Client: This site is a chemical patchwork: greasy side chains lie on a helical surface beside acidic, basic and polar ones. A binder has to cover the grease without burying a charge that finds no partner. The target is a STAS domain-containing protein from Micromonospora, and the sequence may be one domain of it.

Target sequence: MPVLATCAEIQDPQTIHHAVETMHFLAPLDEARALQAIAAVVPSNGPYASDSLAGDFLMPYLQRLLAEQRHLVLVDLVGVAAFRHLLDVFAAAGNGTALALAYSFADVFR

Starting binder, the first reference: DDIDIEEIKRLIFEVLLALLSGKNPDGESEELLQFLVFAYRFVKRVINGKPDPDDRKKVAEFKEKFERILEKA

Computed backbone of the complex, before any changes:
């Protein structure tokens, strides 16, 4: 299993979003590593995922990955873990798109 | 001004991946925050079609700082 060494616990939602938006912009350079980094910086808890800005930004990204990078998000071990982490975090925060995707792929995420 | 946006993107990506993948040494959080703000502003400038000629120099300065850090990792 790859060890995702998280960057030191960034807790400030604005700083988290700076990292997320930057890595998303750069993702075409290496989709697998960008997804991994975004998942690593988005915390399981805290206010970031509850901000509609975060969900409105990331859900289209995850949907694009599902449409265009299916092996990365549904088959590749590291990619699946990163994809699941992001969906779980936003679903727990009440994001409707994340909830729908989590239901659709429950077998992958269990 | 002929700004090589793709070169700057690649350099930022390399540094950002190293920092976010846990190669950030203890005591570097302020430098990380400064870099993240810079990188975010770079992205916004490029999206808005207003790249800053100084961005290449700024990336080089950050990269030099973090190269010392990354070599210790």
């Amino acid at each position: 299993m790859p060890v995702l060494a998280t960057c030191a616990e960034i807790q400030d939602p604005q700083t988290i979003h700076h990292a997320v938006e930057t890595m998303h912009f750069l993702a075409p350079l290496d989709e697998a590593r960008a997804l991994q980094a975004i998942a690593a910086v988005v915390p399981s808890n805290g206010p970031y995922a509850s901000d509609s800005l975060a969900g409105d930004f990331l859900m289209p990204y995850l949907q694009r990955l599902l449409a265009e990078q299916r092996h990365l998000v549904l088959v590749d071990l590291v990619g699946v873990a990163a994809f699941r982490h992001l969906l779980d975090v936003f679903a727990a925060a009440g994001n409707g798109t994340a909830l729908a995707l989590a239901y659709s792929f429950a077998d992958v995420f269990r | 001004d002929d700004i090589d946006i793709e070169e700057i993107k690649r350099l930022i990506f390399e540094v950002l991946l190293a920092l976010l993948s846990g190669k950030n040494p203890d005591g570097e959080s302020e430098e990380l925050l400064q870099f993240l703000v810079f990188a975010y502003r770079f992205v916004k400038r490029v999206i808005n079609g207003k790249p800053d000629p100084d961005d290449r120099k700024k990336v080089a300065e950050f990269k030099e700082k973090f190269e010392r850090i990354l070599e210790k990792a």

Consultant: The binder is a 73-residue minibinder that faces the target mainly with helix 1, helix 2 and the loop between them. None of these binders has been made or tested; the structures and the binding effects alike are computed. A variant that is predicted to beat the reference replaces it; otherwise the reference stands.

Client: Start in helix 1 with p.Phe13Tyr. It keeps the ring and adds a hydroxyl. What happens?

Consultant: The variant is predicted to diminish binding sharply. In the reference, Phe13 sits against the target's Met23, Leu26, Leu29, Asp30 and Ala34. With Tyr13 the model finds no placement it trusts, so there are no new contacts to read. A likely reason is that the polar hydroxyl is costly to bury in a mostly greasy pocket.

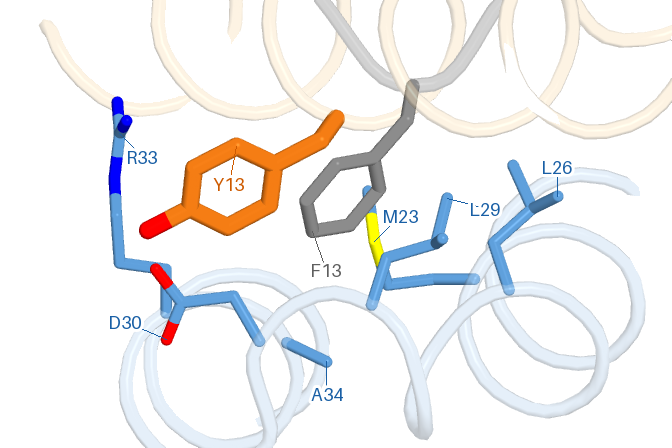
Binder p.Phe13Tyr (old side chain gray, new one orange), laid onto the earlier design's pose, near the target's Met23, Leu26, Leu29, Asp30, Arg33 and Ala34 (blue). In every panel, a dashed line is a polar contact in that particular model; the text follows the consensus of the predictions, so the two can differ.

Client: Next is a pair: p.Leu16Met in helix 1 and p.Gly22Ser in the loop.

Consultant: Together they are predicted to boost binding, and both enter the reference. Leu16 lies on the target's Thr22 and Met23; Met16 keeps both and adds Ala19, perhaps because its side chain is longer and more flexible. Residue 22 stays at the margin, near Thr6, and Leu20 gives up Ala37. The two mutations aren't separated, so neither can claim the gain.

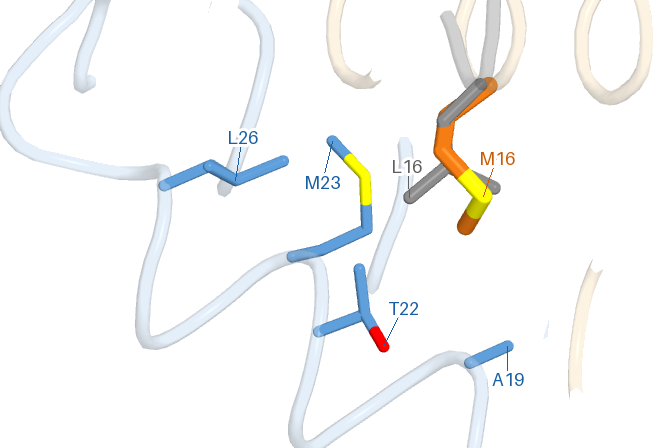
Binder p.Leu16Met beside the target's Ala19, Thr22, Met23 and Leu26.

Client: Return to position 13, this time with p.Phe13Ser.

Consultant: Binding is predicted to diminish sharply. Phe13 now covers the target's Met23, Leu26, Leu29 and Asp30, and the model can't place the serine version with any confidence. Serine is small and polar, so the likely loss is the greasy bulk of the ring.

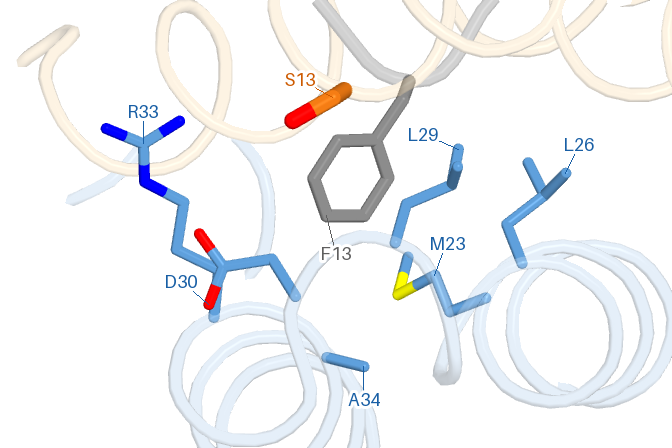
Binder p.Phe13Ser beside the target's Met23, Leu26, Leu29, Asp30, Arg33 and Ala34.

Client: What about two tyrosines in helix 1, p.Lys9Tyr with p.Met16Tyr?

Consultant: That pair, too, is predicted to diminish binding sharply. Lys9 rests on the target's Phe25 and Leu26, while Met16 covers Ala19, Thr22 and Met23. Neither tyrosine gets a reliable position in the model. Two bulky, rigid rings may simply not fit, but this variant can't say which does the harm.

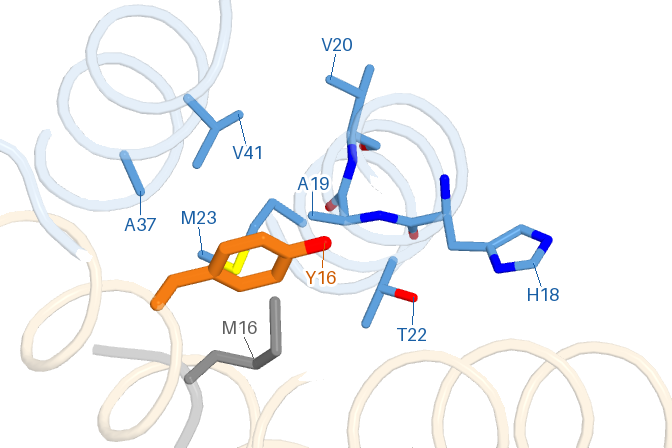
Binder p.Met16Tyr, laid onto the earlier design's pose, near the target's His18, Ala19, Val20, Thr22, Met23, Ala37 and Val41.

Client: Now p.Lys23Pro in the loop, together with p.Ile47Val in helix 2.

Consultant: This variant is predicted to leave binding about where it was, so the reference stays. Lys23 only grazes the target's Ala5, and Pro23 only grazes Thr6. Val47 remains on Phe25, as Ile47 was; both are greasy, which plausibly explains the small effect. Elsewhere Phe13 picks up Ala34 and Leu20 picks up Ala37, with no clear benefit.

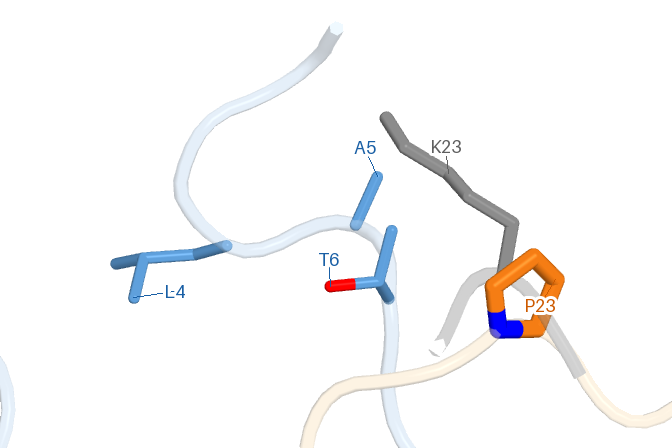
Binder p.Lys23Pro beside the target's Leu4, Ala5 and Thr6.

Client: Try a charge in helix 1, p.Phe13Arg, along with p.Val43Leu in helix 2.

Consultant: The combination is predicted to diminish binding sharply. Phe13 holds the target's Met23, Leu26, Leu29 and Asp30, and Val43 holds Thr22 and Phe25; the variant has no dependable pose for either replacement. Arginine's charge probably sits badly among the greasy residues, though the blame can't be divided from this result alone.

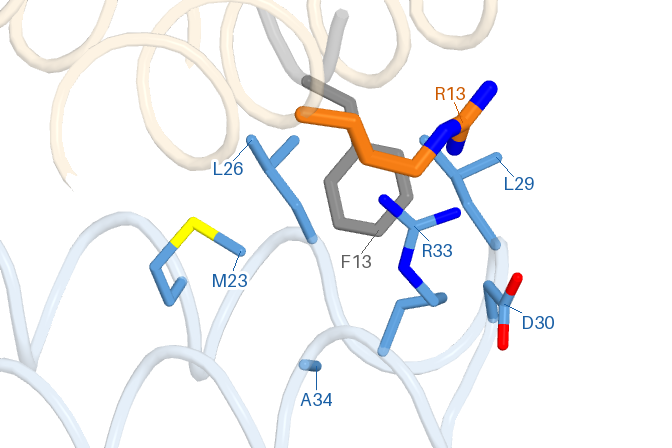
Binder p.Phe13Arg, laid onto the earlier design's pose, near the target's Met23, Leu26, Leu29, Asp30, Arg33 and Ala34.

Client: In helix 2, p.Leu36Glu swaps grease for a negative charge.

Consultant: It is predicted to diminish binding, though less severely. Leu36 lies on the target's Ala19, whereas Glu36 leaves it for His18. Phe13 gains Ala34, which doesn't rescue the variant. The likely cost is trading a greasy contact for a charged group.

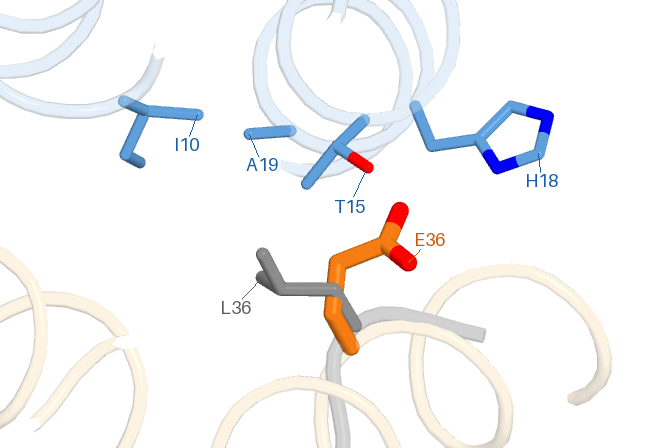
Binder p.Leu36Glu beside the target's Ile10, Thr15, His18 and Ala19.

Client: Does p.Val43Leu do better without the arginine?

Consultant: Alone, it is still predicted to diminish binding, but by less than the pair did, which suggests that Arg13 added to that larger loss. Leu43 keeps Val43's contacts with the target's Thr22 and Phe25 and adds Glu21. Leu20 gains Ala37, while Leu33 loses Thr15. The extra bulk may disturb the fit nearby, but the contacts don't settle it.

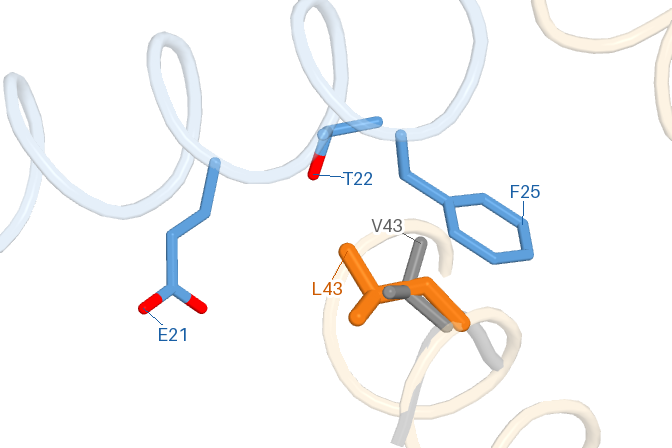
Binder p.Val43Leu beside the target's Glu21, Thr22 and Phe25.

Client: Consider two conservative changes in helix 1, p.Lys9Arg and p.Ile12Leu.

Consultant: Conservative or not, the pair is predicted to diminish binding sharply. Arg9 stays on the target's Phe25 and Leu26, and Leu12 stays on Leu26, just as Lys9 and Ile12 were. The one loss is Leu20's contact with Cys7. That hardly accounts for so large a drop, and the two mutations aren't separated here.

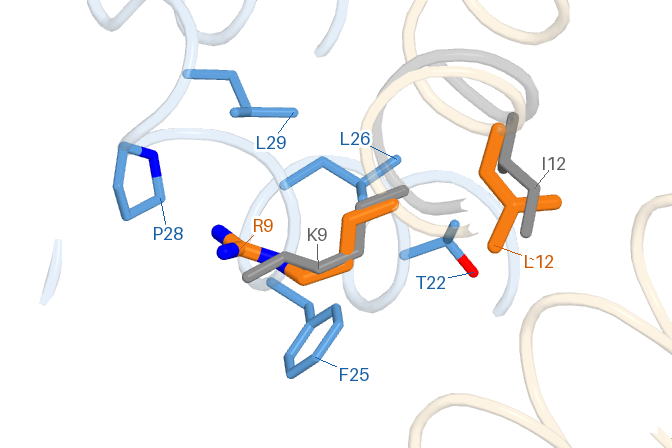
Binder p.Lys9Arg and p.Ile12Leu beside the target's Thr22, Phe25, Leu26, Pro28 and Leu29.

Client: Does p.Phe13Ser fare differently when p.Leu19Met joins it in helix 1?

Consultant: No, binding is again predicted to diminish sharply. Phe13's contacts with the target's Met23, Leu26, Leu29 and Asp30 can't be traced in a trustworthy new pose. Leu19 has no steady contact with the target to begin with. Ser13 alone was enough for a large loss, so this says little about Met19.

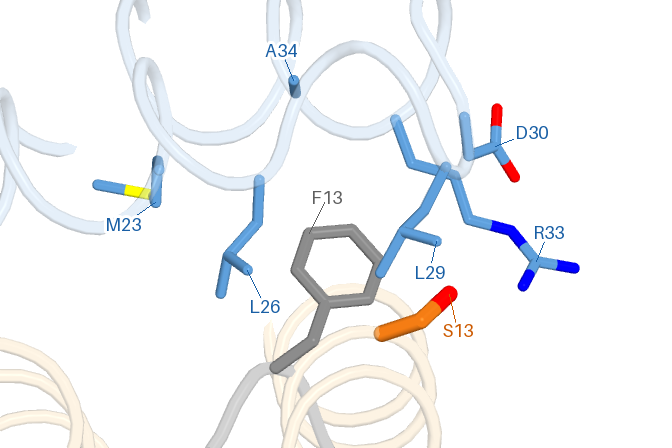
Binder p.Phe13Ser beside the target's Met23, Leu26, Leu29, Asp30, Arg33 and Ala34.

Client: In helix 2, p.Tyr40Lys would put a positive charge near an acidic target residue.

Consultant: Even so, the variant is predicted to diminish binding. Tyr40 spans the target's His18 and Glu21, but Lys40 keeps only His18. Lys44 also loses its salt bridge with Glu21, and Val43 loses Thr22. One plausible reading is that the broad aromatic ring matters more here than another positive charge.

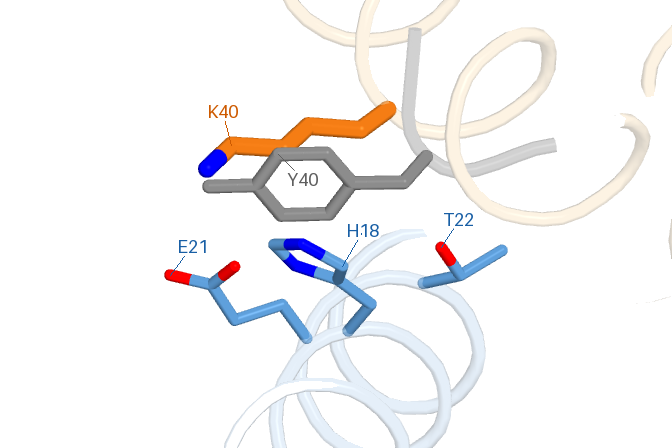
Binder p.Tyr40Lys beside the target's His18, Glu21 and Thr22.

Client: How does a slightly shorter greasy residue do in helix 2, p.Leu33Val?

Consultant: Binding is predicted to stay about the same, and the reference is unchanged. Leu33 sits on the target's Thr15, which Val33 just reaches. Meanwhile the binder's Glu28 gains Ile10 and a hydrogen bond with Thr15, but its negative charge comes close to that of Asp12. These shifts may roughly cancel.

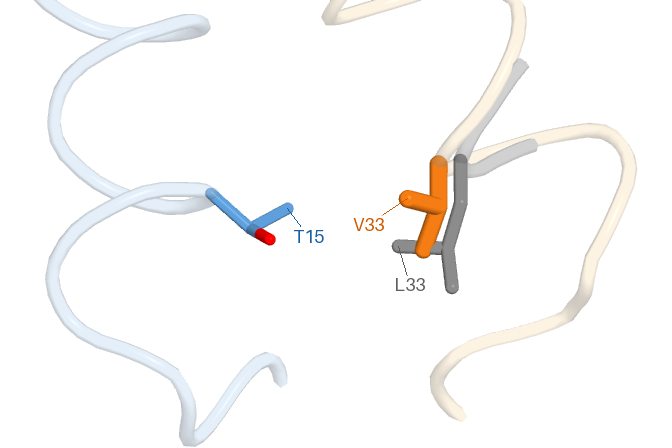
Binder p.Leu33Val beside the target's Thr15.

Client: Back in helix 1, what does p.Ile12Ser do?

Consultant: It is predicted to diminish binding sharply. Ile12 is seated on the target's Leu26; Ser12 makes only marginal contact, and the whole pose shifts. Leu20 loses Cys7 and Leu33 loses Thr15. A small polar side chain probably can't replace the greasy contact.

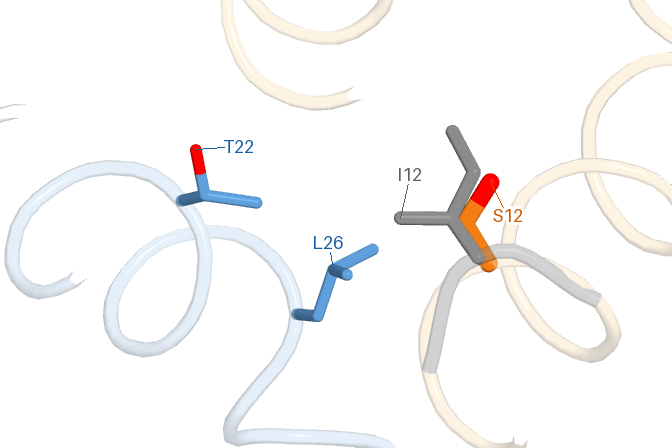
Binder p.Ile12Ser beside the target's Thr22 and Leu26.

Client: And p.Ile12Leu by itself, without the change at position 9?

Consultant: On its own, it is predicted to boost binding, so Leu12 joins the reference. Leu12 keeps Ile12's contact with the target's Leu26. Leu17 gains Met23, and Glu28 gains Ile10 and a side-chain hydrogen bond to the backbone of Gln11. Leucine is equally greasy but differently shaped, which may let the neighbors settle better. The result also points to Arg9 as the problem in the earlier pair.

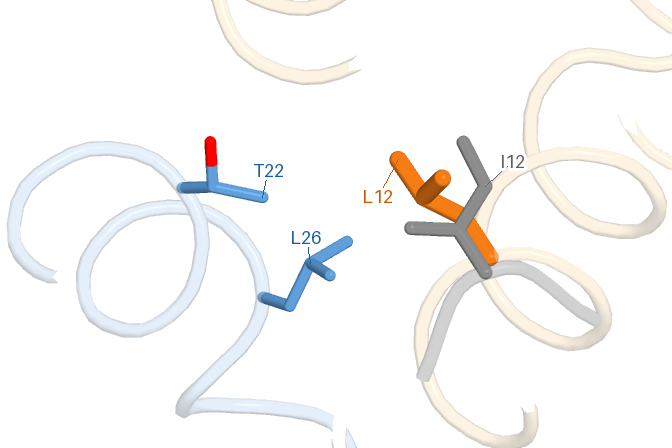
Binder p.Ile12Leu beside the target's Thr22 and Leu26.

Client: With that reference, take p.Lys9Met in helix 1 and p.Arg41Phe in helix 2.

Consultant: The two together are predicted to diminish binding. Met9 holds the same target residues as Lys9, Phe25 and Leu26. Position 41 has no steady target contact before or after. Both mutations remove a positive charge, but the contacts don't show why that would hurt, or which one is responsible.

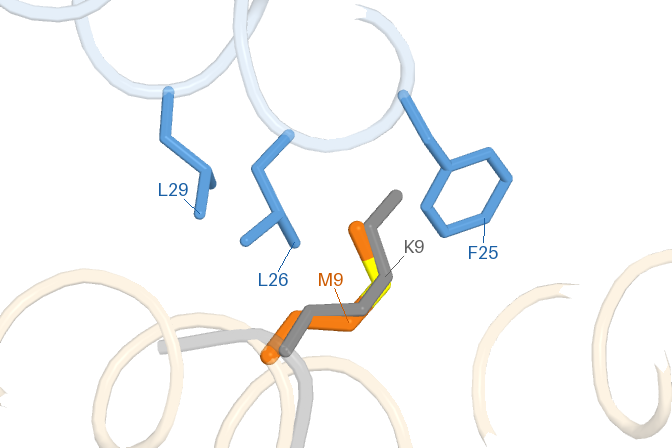
Binder p.Lys9Met beside the target's Phe25, Leu26 and Leu29.

Client: Would p.Lys9Tyr be tolerated if position 16 is left alone?

Consultant: Hardly: binding is predicted to diminish sharply. Tyr9 still lies on the target's Phe25 and Leu26, as Lys9 does, while Leu32 in helix 2 loses Ile10. The rigid ring may be a poor substitute for a flexible, charged chain, though the contacts explain little of the drop. So Tyr9 could have been enough to sink the earlier double tyrosine variant.

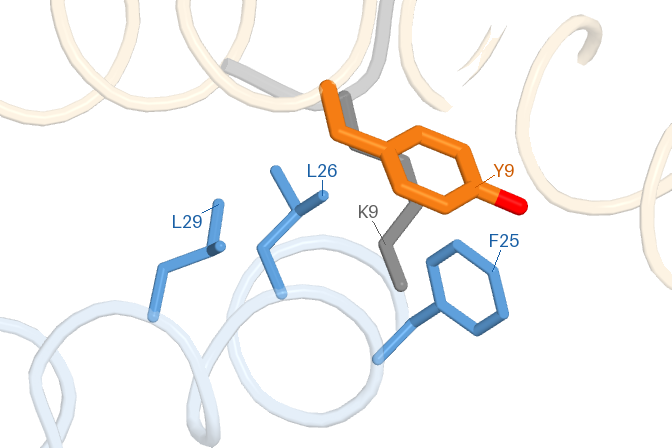
Binder p.Lys9Tyr beside the target's Phe25, Leu26 and Leu29.

Client: Now p.Leu17Phe in helix 1 with p.Tyr40Leu in helix 2.

Consultant: Together they are predicted to diminish binding sharply. Leu17 touches the target's Met23 and Arg33; Phe17 keeps Arg33, drops Met23 and reaches Gln36 and Ala37. Leu40 trades Tyr40's His18 and Glu21 for Thr22 and Phe25. Phe13 gains Arg33 and Ala34, and Glu14 gains a salt bridge with Arg33, but Lys9 loses Phe25 and Glu28 loses both Ile10 and its hydrogen bond to Gln11. The larger ring at 17 may force some of this rearrangement, but the shares can't be assigned.

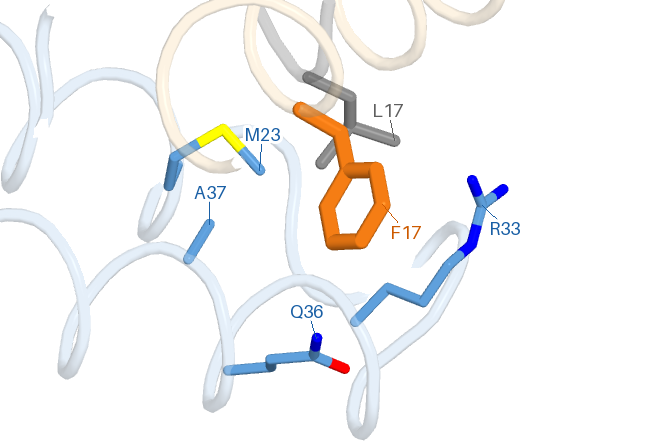
Binder p.Leu17Phe beside the target's Met23, Arg33, Gln36 and Ala37.

Client: In the loop, p.Pro25Leu offers more grease.

Consultant: It is predicted to diminish binding all the same. Pro25 has no steady target contact, and Leu25 does reach Ile10. Phe13 also gains Arg33, and Glu14 a salt bridge with it. However, Glu28 loses Ile10 and its hydrogen bonds to the backbone of Gln11 and Asp12. The new greasy contact probably doesn't repay those polar losses.

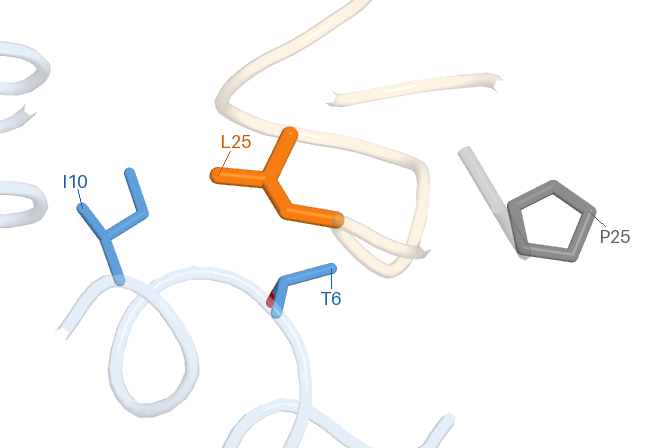
Binder p.Pro25Leu, with the old binder laid onto the new pose, near the target's Thr6 and Ile10.

Client: What of p.Lys23Pro again, now paired with its loop neighbor p.Asn24Lys?

Consultant: This pair is predicted to diminish binding, so the reference stays. Lys23 sits on the target's Thr6, which Pro23 merely brushes. Asn24 has no steady contact, while Lys24 reaches Glu9. Opposite charges there should help, so the contacts don't explain the overall loss. Pro23 was roughly neutral beside Val47, in an earlier reference, which leaves Lys24 under suspicion but not convicted.

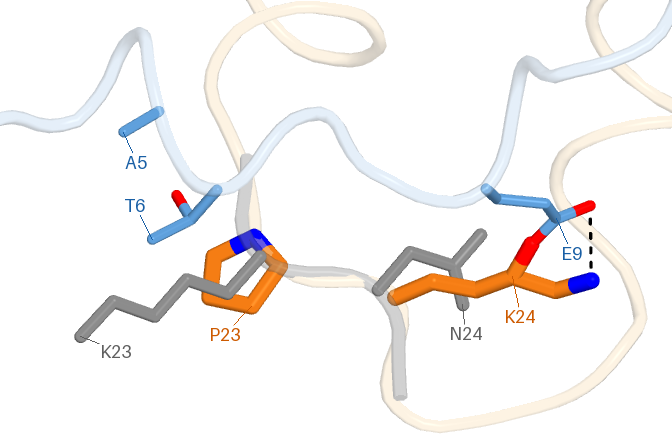
Binder p.Lys23Pro and p.Asn24Lys beside the target's Ala5, Thr6 and Glu9.

Client: Which design comes out best?

Consultant: The current reference, which carries p.Ile12Leu, p.Leu16Met and p.Gly22Ser and is predicted to bind better than the start.

Best design: DDIDIEEIKRLLFEVMLALLSSKNPDGESEELLQFLVFAYRFVKRVINGKPDPDDRKKVAEFKEKFERILEKA

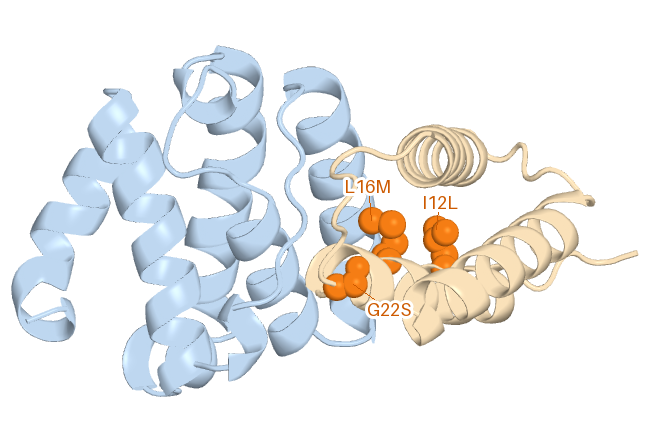
The whole complex, target pale blue and binder pale orange, with the side chains that differ from the start as orange spheres.

Client: So what does this target want from a binder?

Consultant: The predictions favor a greasy face on helix 1. Position 13 wants phenylalanine: tyrosine and serine each fail alone, and arginine fails in a pair. Position 12 wants a greasy side chain, leucine over isoleucine, and not serine. Methionine at 16 looks good, but it arrived with Ser22. Leucine at 17 is the safer choice, since phenylalanine was tried only alongside Leu40. Position 9 favors lysine. Tyrosine is poor there, and arginine and methionine look unfavorable in pairs, though the contacts don't show why.

On helix 2, position 36 favors leucine over glutamate, and 43 favors valine over leucine. Position 33 accepts leucine or valine, and 47 seems to accept isoleucine or valine. Tyrosine at 40 suits His18 and Glu21 better than lysine does, and Lys44 supplies a matching charge for Glu21. In the loop, keep Pro25, and keep Glu28 free to hydrogen-bond to the target's backbone. Above all, avoid polar or charged replacements where the binder covers Met23, Leu26 and Leu29, and don't assume that an added contact means stronger predicted binding.